# Shaping a minibinder against the protease Prp

The target is the ribosomal-processing cysteine protease Prp from an unclassified Dehalobacter.

Target sequence: MIKVSVSNNGFSVHGHANFKPYGEDIVCSAVSAITQSIANGLYKFCDASYASHEGLLAVYVSNPDDCCKALLFSLRYGLQQIQKEFPEYLSLTEVWDCA

Starting binder sequence: SEEERRELLAETMEIGEALAYAYVEGRKNGDPQQRMSREELEHIVDMRTADLSPEDAARVKRRVDELIEELQ

The predicted pose of the binder on its target:
Amino acid sequence: MIKVSVSNNGFSVHGHANFKPYGEDIVCSAVSAITQSIANGLYKFCDASYASHEGLLAVYVSNPDDCCKALLFSLRYGLQQIQKEFPEYLSLTEVWDCA
Amino acid sequence: SEEERRELLAETMEIGEALAYAYVEGRKNGDPQQRMSREELEHIVDMRTADLSPEDAARVKRRVDELIEELQ
């Protein structure tokens, strides 16, 4: 199961989808594509840093403005759709009041 | 439930350990974007431990600190 947490200050993604090859690459690919796309937007337009290790990506945003928050909300919406279609493969936690 | 609490703690501990490895790896690689500060890492750990009891959150944070010291 892939575990994601999203807040106004960033996000983290951890885990590998340990499921049969049929279908599992689709979920991992979708999560990777959207998280990497949003991360690159955060690096470009926000004061963001990241830490990465096998099976983990964490991105932190200092003093997020509305643009940064919009990017993180877009991540949330995309992940919510993936979770809705594949609830057994993705766990999404939202922490919007941790500033 | 107590089962849910134990599962949440175990999951969060695994994530905390992975964060510690990622932090140390970023320090070694010299990548400016991978150079998350210790303070920034602590904010991420706070986010990941927000659903835990104070005691369980402290256990995760202690483990993260210990692992970083061991790996540096």

All structures and binding outcomes here are computed from models of the complex, not measured.

## The binder's loop and flanking helices

Round 1: What do the binder replacements G30->N/D31->P/Q34->H/E40->D do?

Result: The design is predicted to bind better and becomes the parent sequence. In the loop, N30 adds hydrogen bonds to target Y50, while P31 trades one for packing. H34 adds contact with target Y43 and hydrogen bonds to the backbone of target A48 and Y50. D40, in helix 2, keeps the bond to target S49. A closer grip on this strand edge probably helps.

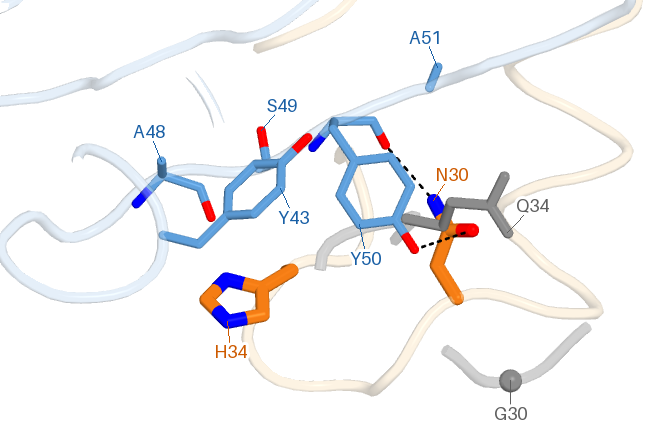
Q34->H and G30->N near target Y43, A48 and Y50, with old side chains gray, new ones orange and target residues blue. Dashes in these pictures mark polar contacts in a single prediction; only those that persist from model to model count as bonds in the text.

Round 2: How does I15->T/E39->K/I44->V compare?

Result: It outperforms the parent sequence in silico and takes its place. The hydroxyl of T15, in helix 1, may explain this, adding a hydrogen bond to target H14 where isoleucine only packed. In helix 2, the smaller V44 keeps target Y60 but loses A58, and position 39 makes no lasting contact either way.

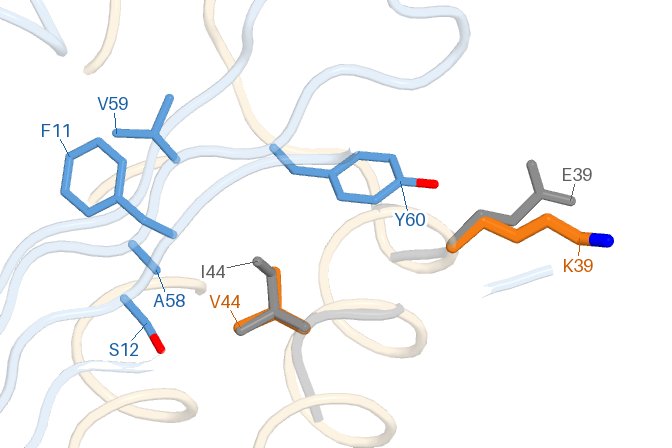
I44->V and E39->K, with target A58 and Y60.

Round 3: What follows from E11->T/A22->P/Y23->N/H34->N?

Result: Predicted binding is far worse, with no reliable model of the complex. Threonine cannot reproduce E11's salt bridge to target K3, and asparagine lacks the ring H34 laid against target Y43 and Y50. Either loss could matter, but neither is tested alone.

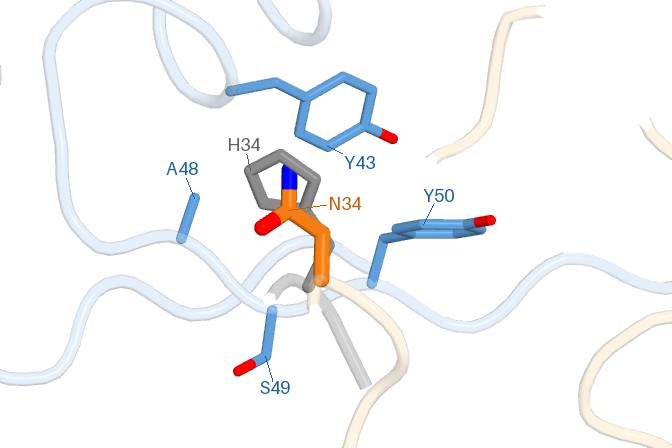
H34->N beside target Y43 and Y50.

Round 4: What about N30->V/R35->S/M36->Y/H43->W?

Result: This variant underperforms badly in silico. Y36 and W43 reach additional target residues, but V30 cannot make asparagine's side-chain hydrogen bonds to target Y50, and binder P31 slips off that ring. The added bulk apparently fails to compensate.

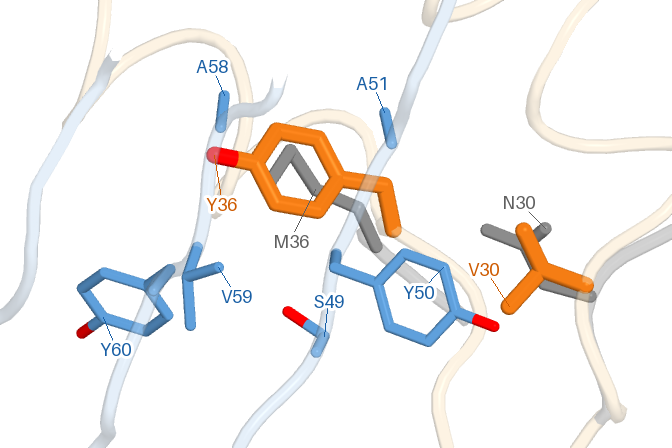
M36->Y and N30->V near target Y50, A51 and Y60.

## Helix 2 and the target's strands

Round 5: How does the binder fare with Q33->M/M36->R/R48->Y/D51->E?

Result: It is predicted to bind much worse, and its placement is uncertain. M36 rested on target S49, Y50, A51 and A58, a largely nonpolar patch that may disfavor arginine's charge. Binder R48 had hydrogen-bonded to target K3 and S12, though its share in the outcome is unknown.

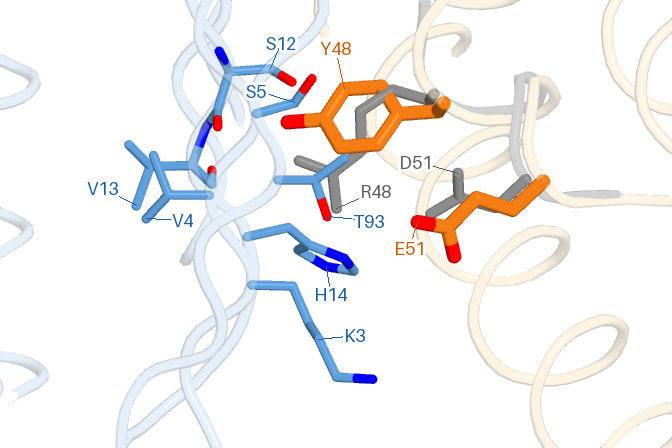
R48->Y and D51->E near target K3, S12 and T93.

Round 6: What is the effect of A18->M/H34->V/H43->I/V44->D?

Result: The variant falls far below the parent sequence in silico, with no dependable pose. Methionine may crowd the space where A18 met target H14 and L56. Aspartate brings charge where V44 touched target Y60, and the binder loses both histidine rings that lay against target tyrosines.

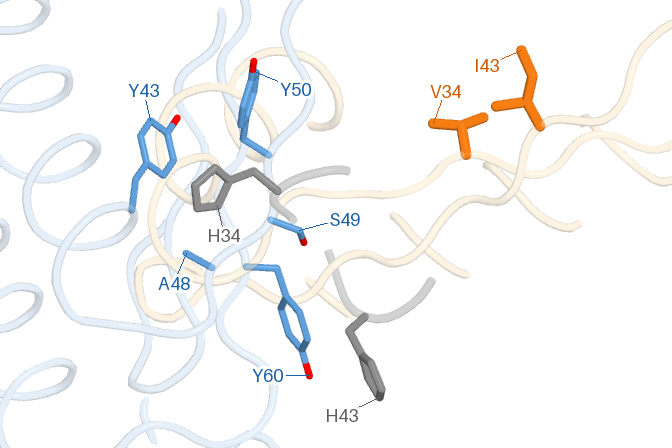
H34->V and H43->I, with target Y43, Y50 and Y60.

Round 7: Where does E14->S/T15->S/M36->N/H43->V lead?

Result: Binding is predicted to be far worse, and no convincing complex emerges. Every side chain shrinks, plausibly thinning the packing of T15 on target H14, M36 around target A51, and H43 on target Y60.

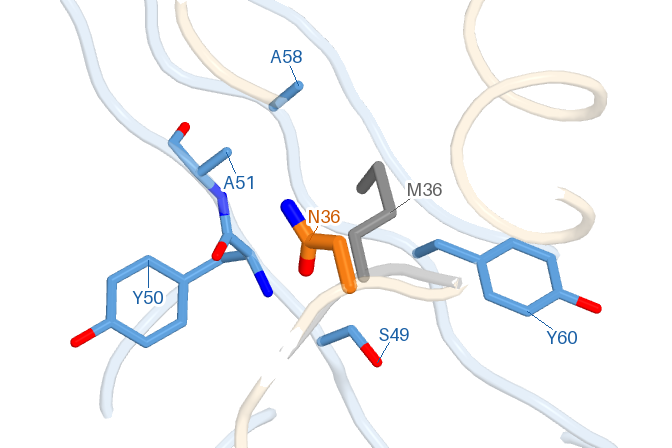
M36->N near target Y50, A51 and A58.

Round 8: What happens with T15->E/H34->Q/H43->Q/R59->L?

Result: The design underperforms in silico. E15 and Q34 preserve packing but lose the hydrogen bonds to target H14 and the A48 backbone, respectively, which may account for the decline. Q43 still meets target Y60, while L59, in helix 3, stays clear of the target.

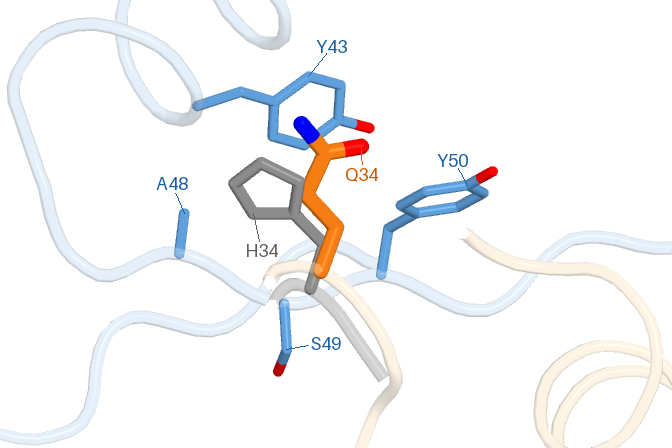
H34->Q beside target Y43, A48 and Y50.

Round 9: How does E4->A/E7->R/R48->I/I68->V perform?

Result: This design is predicted to bind better and is the new parent sequence. Only position 48 touches the target, and isoleucine gives up arginine's hydrogen bonds to target K3 and S12. Binder E11 also loses its salt bridge. However, binder M47 gains target V6 and S12 while leaving V95, and binder D51 hydrogen-bonds to target T93. Removing the long arginine may let helix 2 settle differently, though the other replacements could contribute.

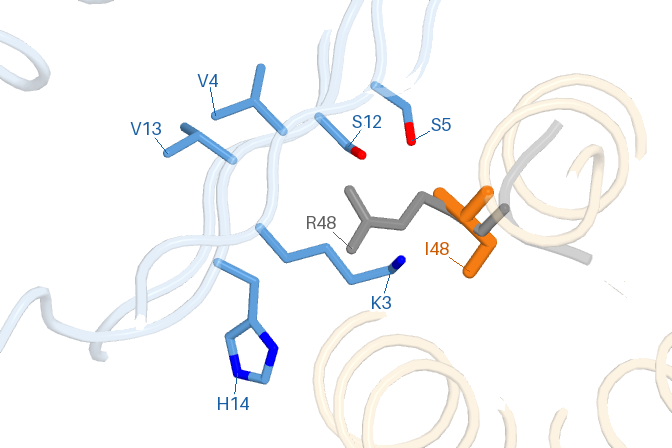
R48->I facing target K3, S5 and S12.

## Helix 1 and the surface around target H53

Round 10: What does L19->M/A22->G/E25->Q/I48->V change?

Result: It performs about equally in silico, so the parent sequence stays. M19 extends from target L56 to A58, while G22, lacking a methyl group, only grazes target A51, S52 and H53. These effects may cancel. Q25 retains the hydrogen bond to target H53 without needing a charge.

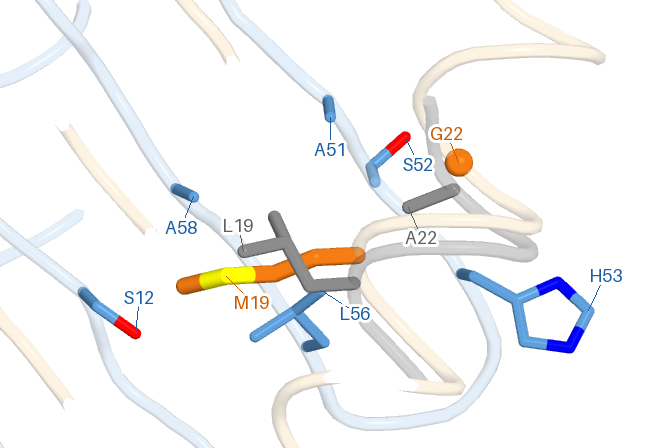
A22->G and L19->M near target H53, L56 and A58.

Round 11: And L19->F/E25->D/N30->H/P31->H?

Result: The binder is predicted to bind far worse and cannot be placed reliably. Rigid phenylalanine may fit poorly where L19 met target L56, and aspartate may be too short to reach target H53. Both histidines also replace residues that held target Y50.

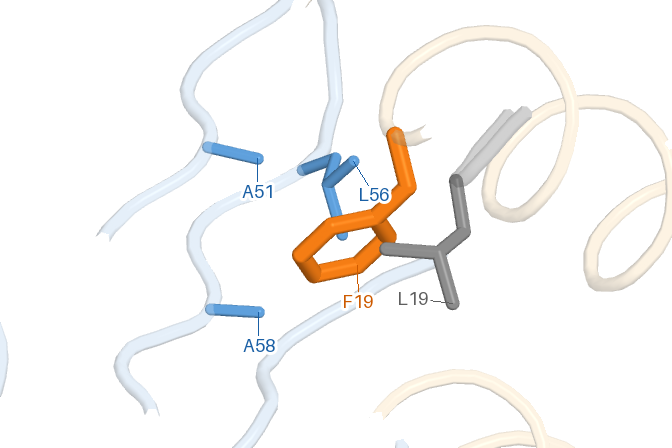
L19->F near target A51, L56 and A58.

Round 12: What comes of L19->S/A22->D/E25->P/V44->A?

Result: In silico it underperforms by a wide margin, leaving the pose unresolved. Serine offers target L56 little nonpolar surface, and aspartate puts charge into A22's close contact with the target. Proline cannot supply E25's hydrogen bond to target H53 and may distort helix 1.

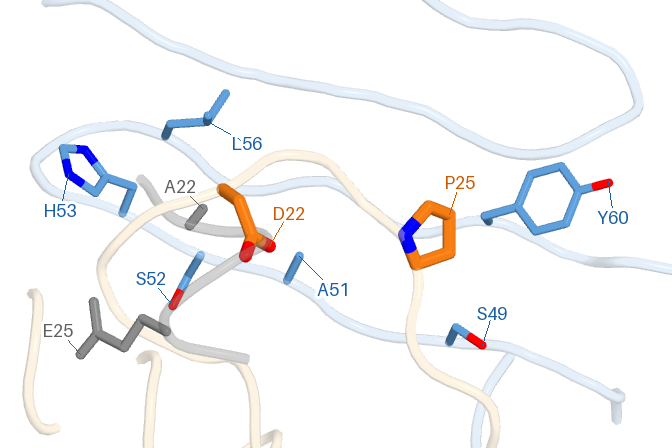
A22->D and E25->P near target A51, S52 and H53.

Round 13: How does T12->I/E25->R/P31->S/A50->L fare?

Result: Much worse binding is predicted. R25 loses the hydrogen bond to target H53, S31 leaves target Y50, and binder M47 loses target V6 and S12. L50 meets target V95 just as alanine did, so its extra size seems to offer little in return.

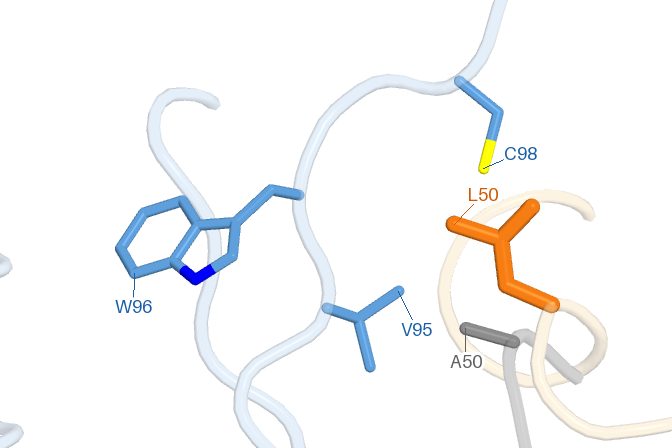
A50->L beside target V95.

## Binder position 47 and the interface edges

Round 14: What is the outcome of E25->Q/D40->S/M47->A/D51->N?

Result: It underperforms severely in silico, with no trustworthy complex. Alanine cannot cover the surface M47 occupied across target S5, V6, S7, G10, F11 and S12. The hydrogen bonds from D40 to target S49 and D51 to target T93 may also suffer. Q25, tolerated in round 10, is a less likely cause.

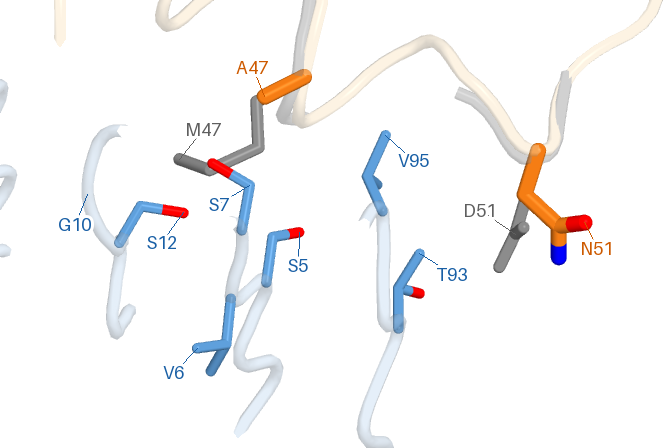
M47->A and D51->N near target S5, S12 and T93.

Round 15: What do Y23->V/M36->W/M47->Y/I48->Q bring?

Result: Predicted binding is far worse. W36 and Q48 gain hydrogen bonds to target S49 and S12, but Y47 loses target V6, G10, F11 and S12, and binder N30 and P31 loosen their hold on target Y50. Bulky rings may fit these sites less well than flexible methionine.

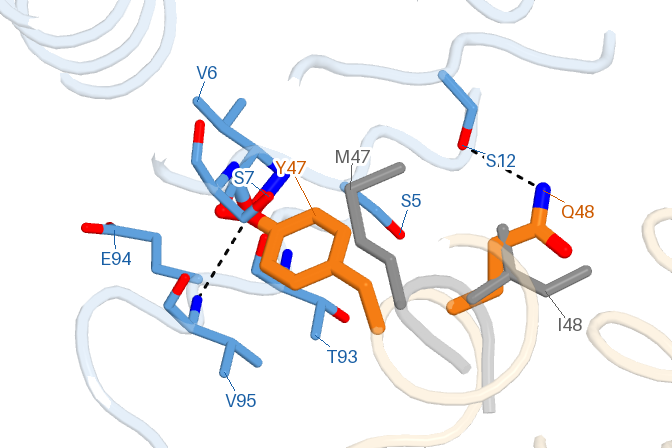
M47->Y and I48->Q near target S5, S7 and S12.

Round 16: How does A22->P/Y23->W/I48->V compare?

Result: Predicted binding is essentially unchanged, and the parent sequence is kept. P22 preserves alanine's packing on target A51, S52 and H53, suggesting that proline alone does not explain round 3. W23 and V48 remain peripheral. Binder A18 loses target L56 and E25 its bond to target H53, with little apparent net cost.

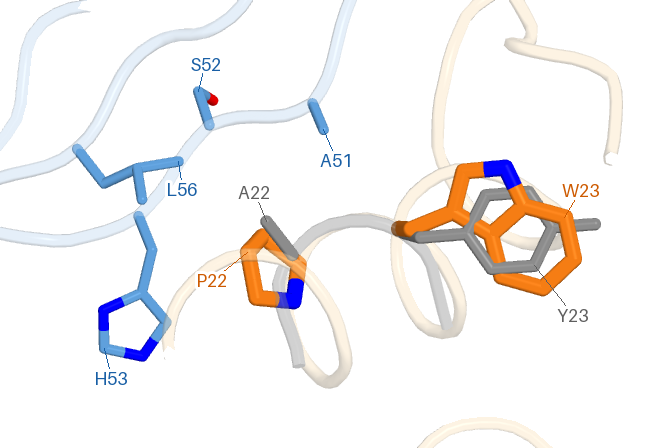
A22->P and Y23->W near target A51, S52 and H53.

Round 17: What happens with E25->R/N30->Y/H34->L/D40->M?

Result: The design is predicted to bind much worse, and no credible pose is found. The replaced side chains hydrogen-bonded to target H53, Y50, A48 and S49, respectively. Leucine and methionine cannot make such bonds, and the larger arginine and tyrosine probably cannot match their geometry.

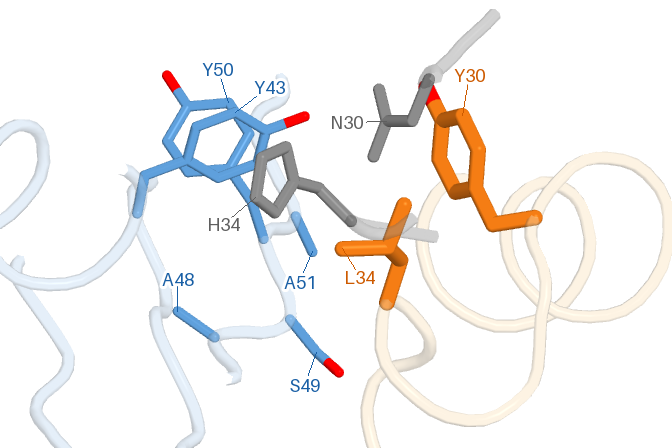
H34->L and N30->Y near target Y43, A48 and Y50.

## What Prp wants from a binder

The best design combines rounds 1, 2 and 9. It is predicted to bind far better than the start, with a confidently modelled interface.

Final binder sequence: SEEARRRLLAETMETGEALAYAYVEGRKNNPPQHRMSRKDLEHVVDMITADLSPEDAARVKRRVDELVEELQ

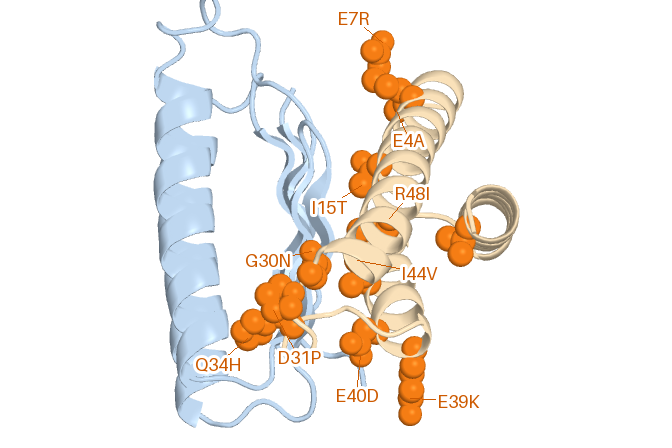
The final complex, with the target pale blue, the binder pale orange and side chains that differ from the start as orange spheres.

The predictions favor a binder loop that clasps target Y50 and its strand, with hydrogen-bonding N30 and H34, compact P31 and flexible, nonpolar M36. In helix 1, they favor T15's hydroxyl at target H14, small uncharged residues at 18 and 22, and leucine or methionine at 19 against target L56. In and just beyond helix 2, they favor D40 bonding to target S49, H43 against target Y60, M47 across the target's strands, isoleucine or valine at 48, and D51 bonding to target T93.

They disfavor removing the loop's hydrogen bonds, putting charge into close nonpolar contacts, and exchanging either interface methionine for a much smaller or an aromatic residue. Because replacements always come in groups, each single-position preference remains an inference.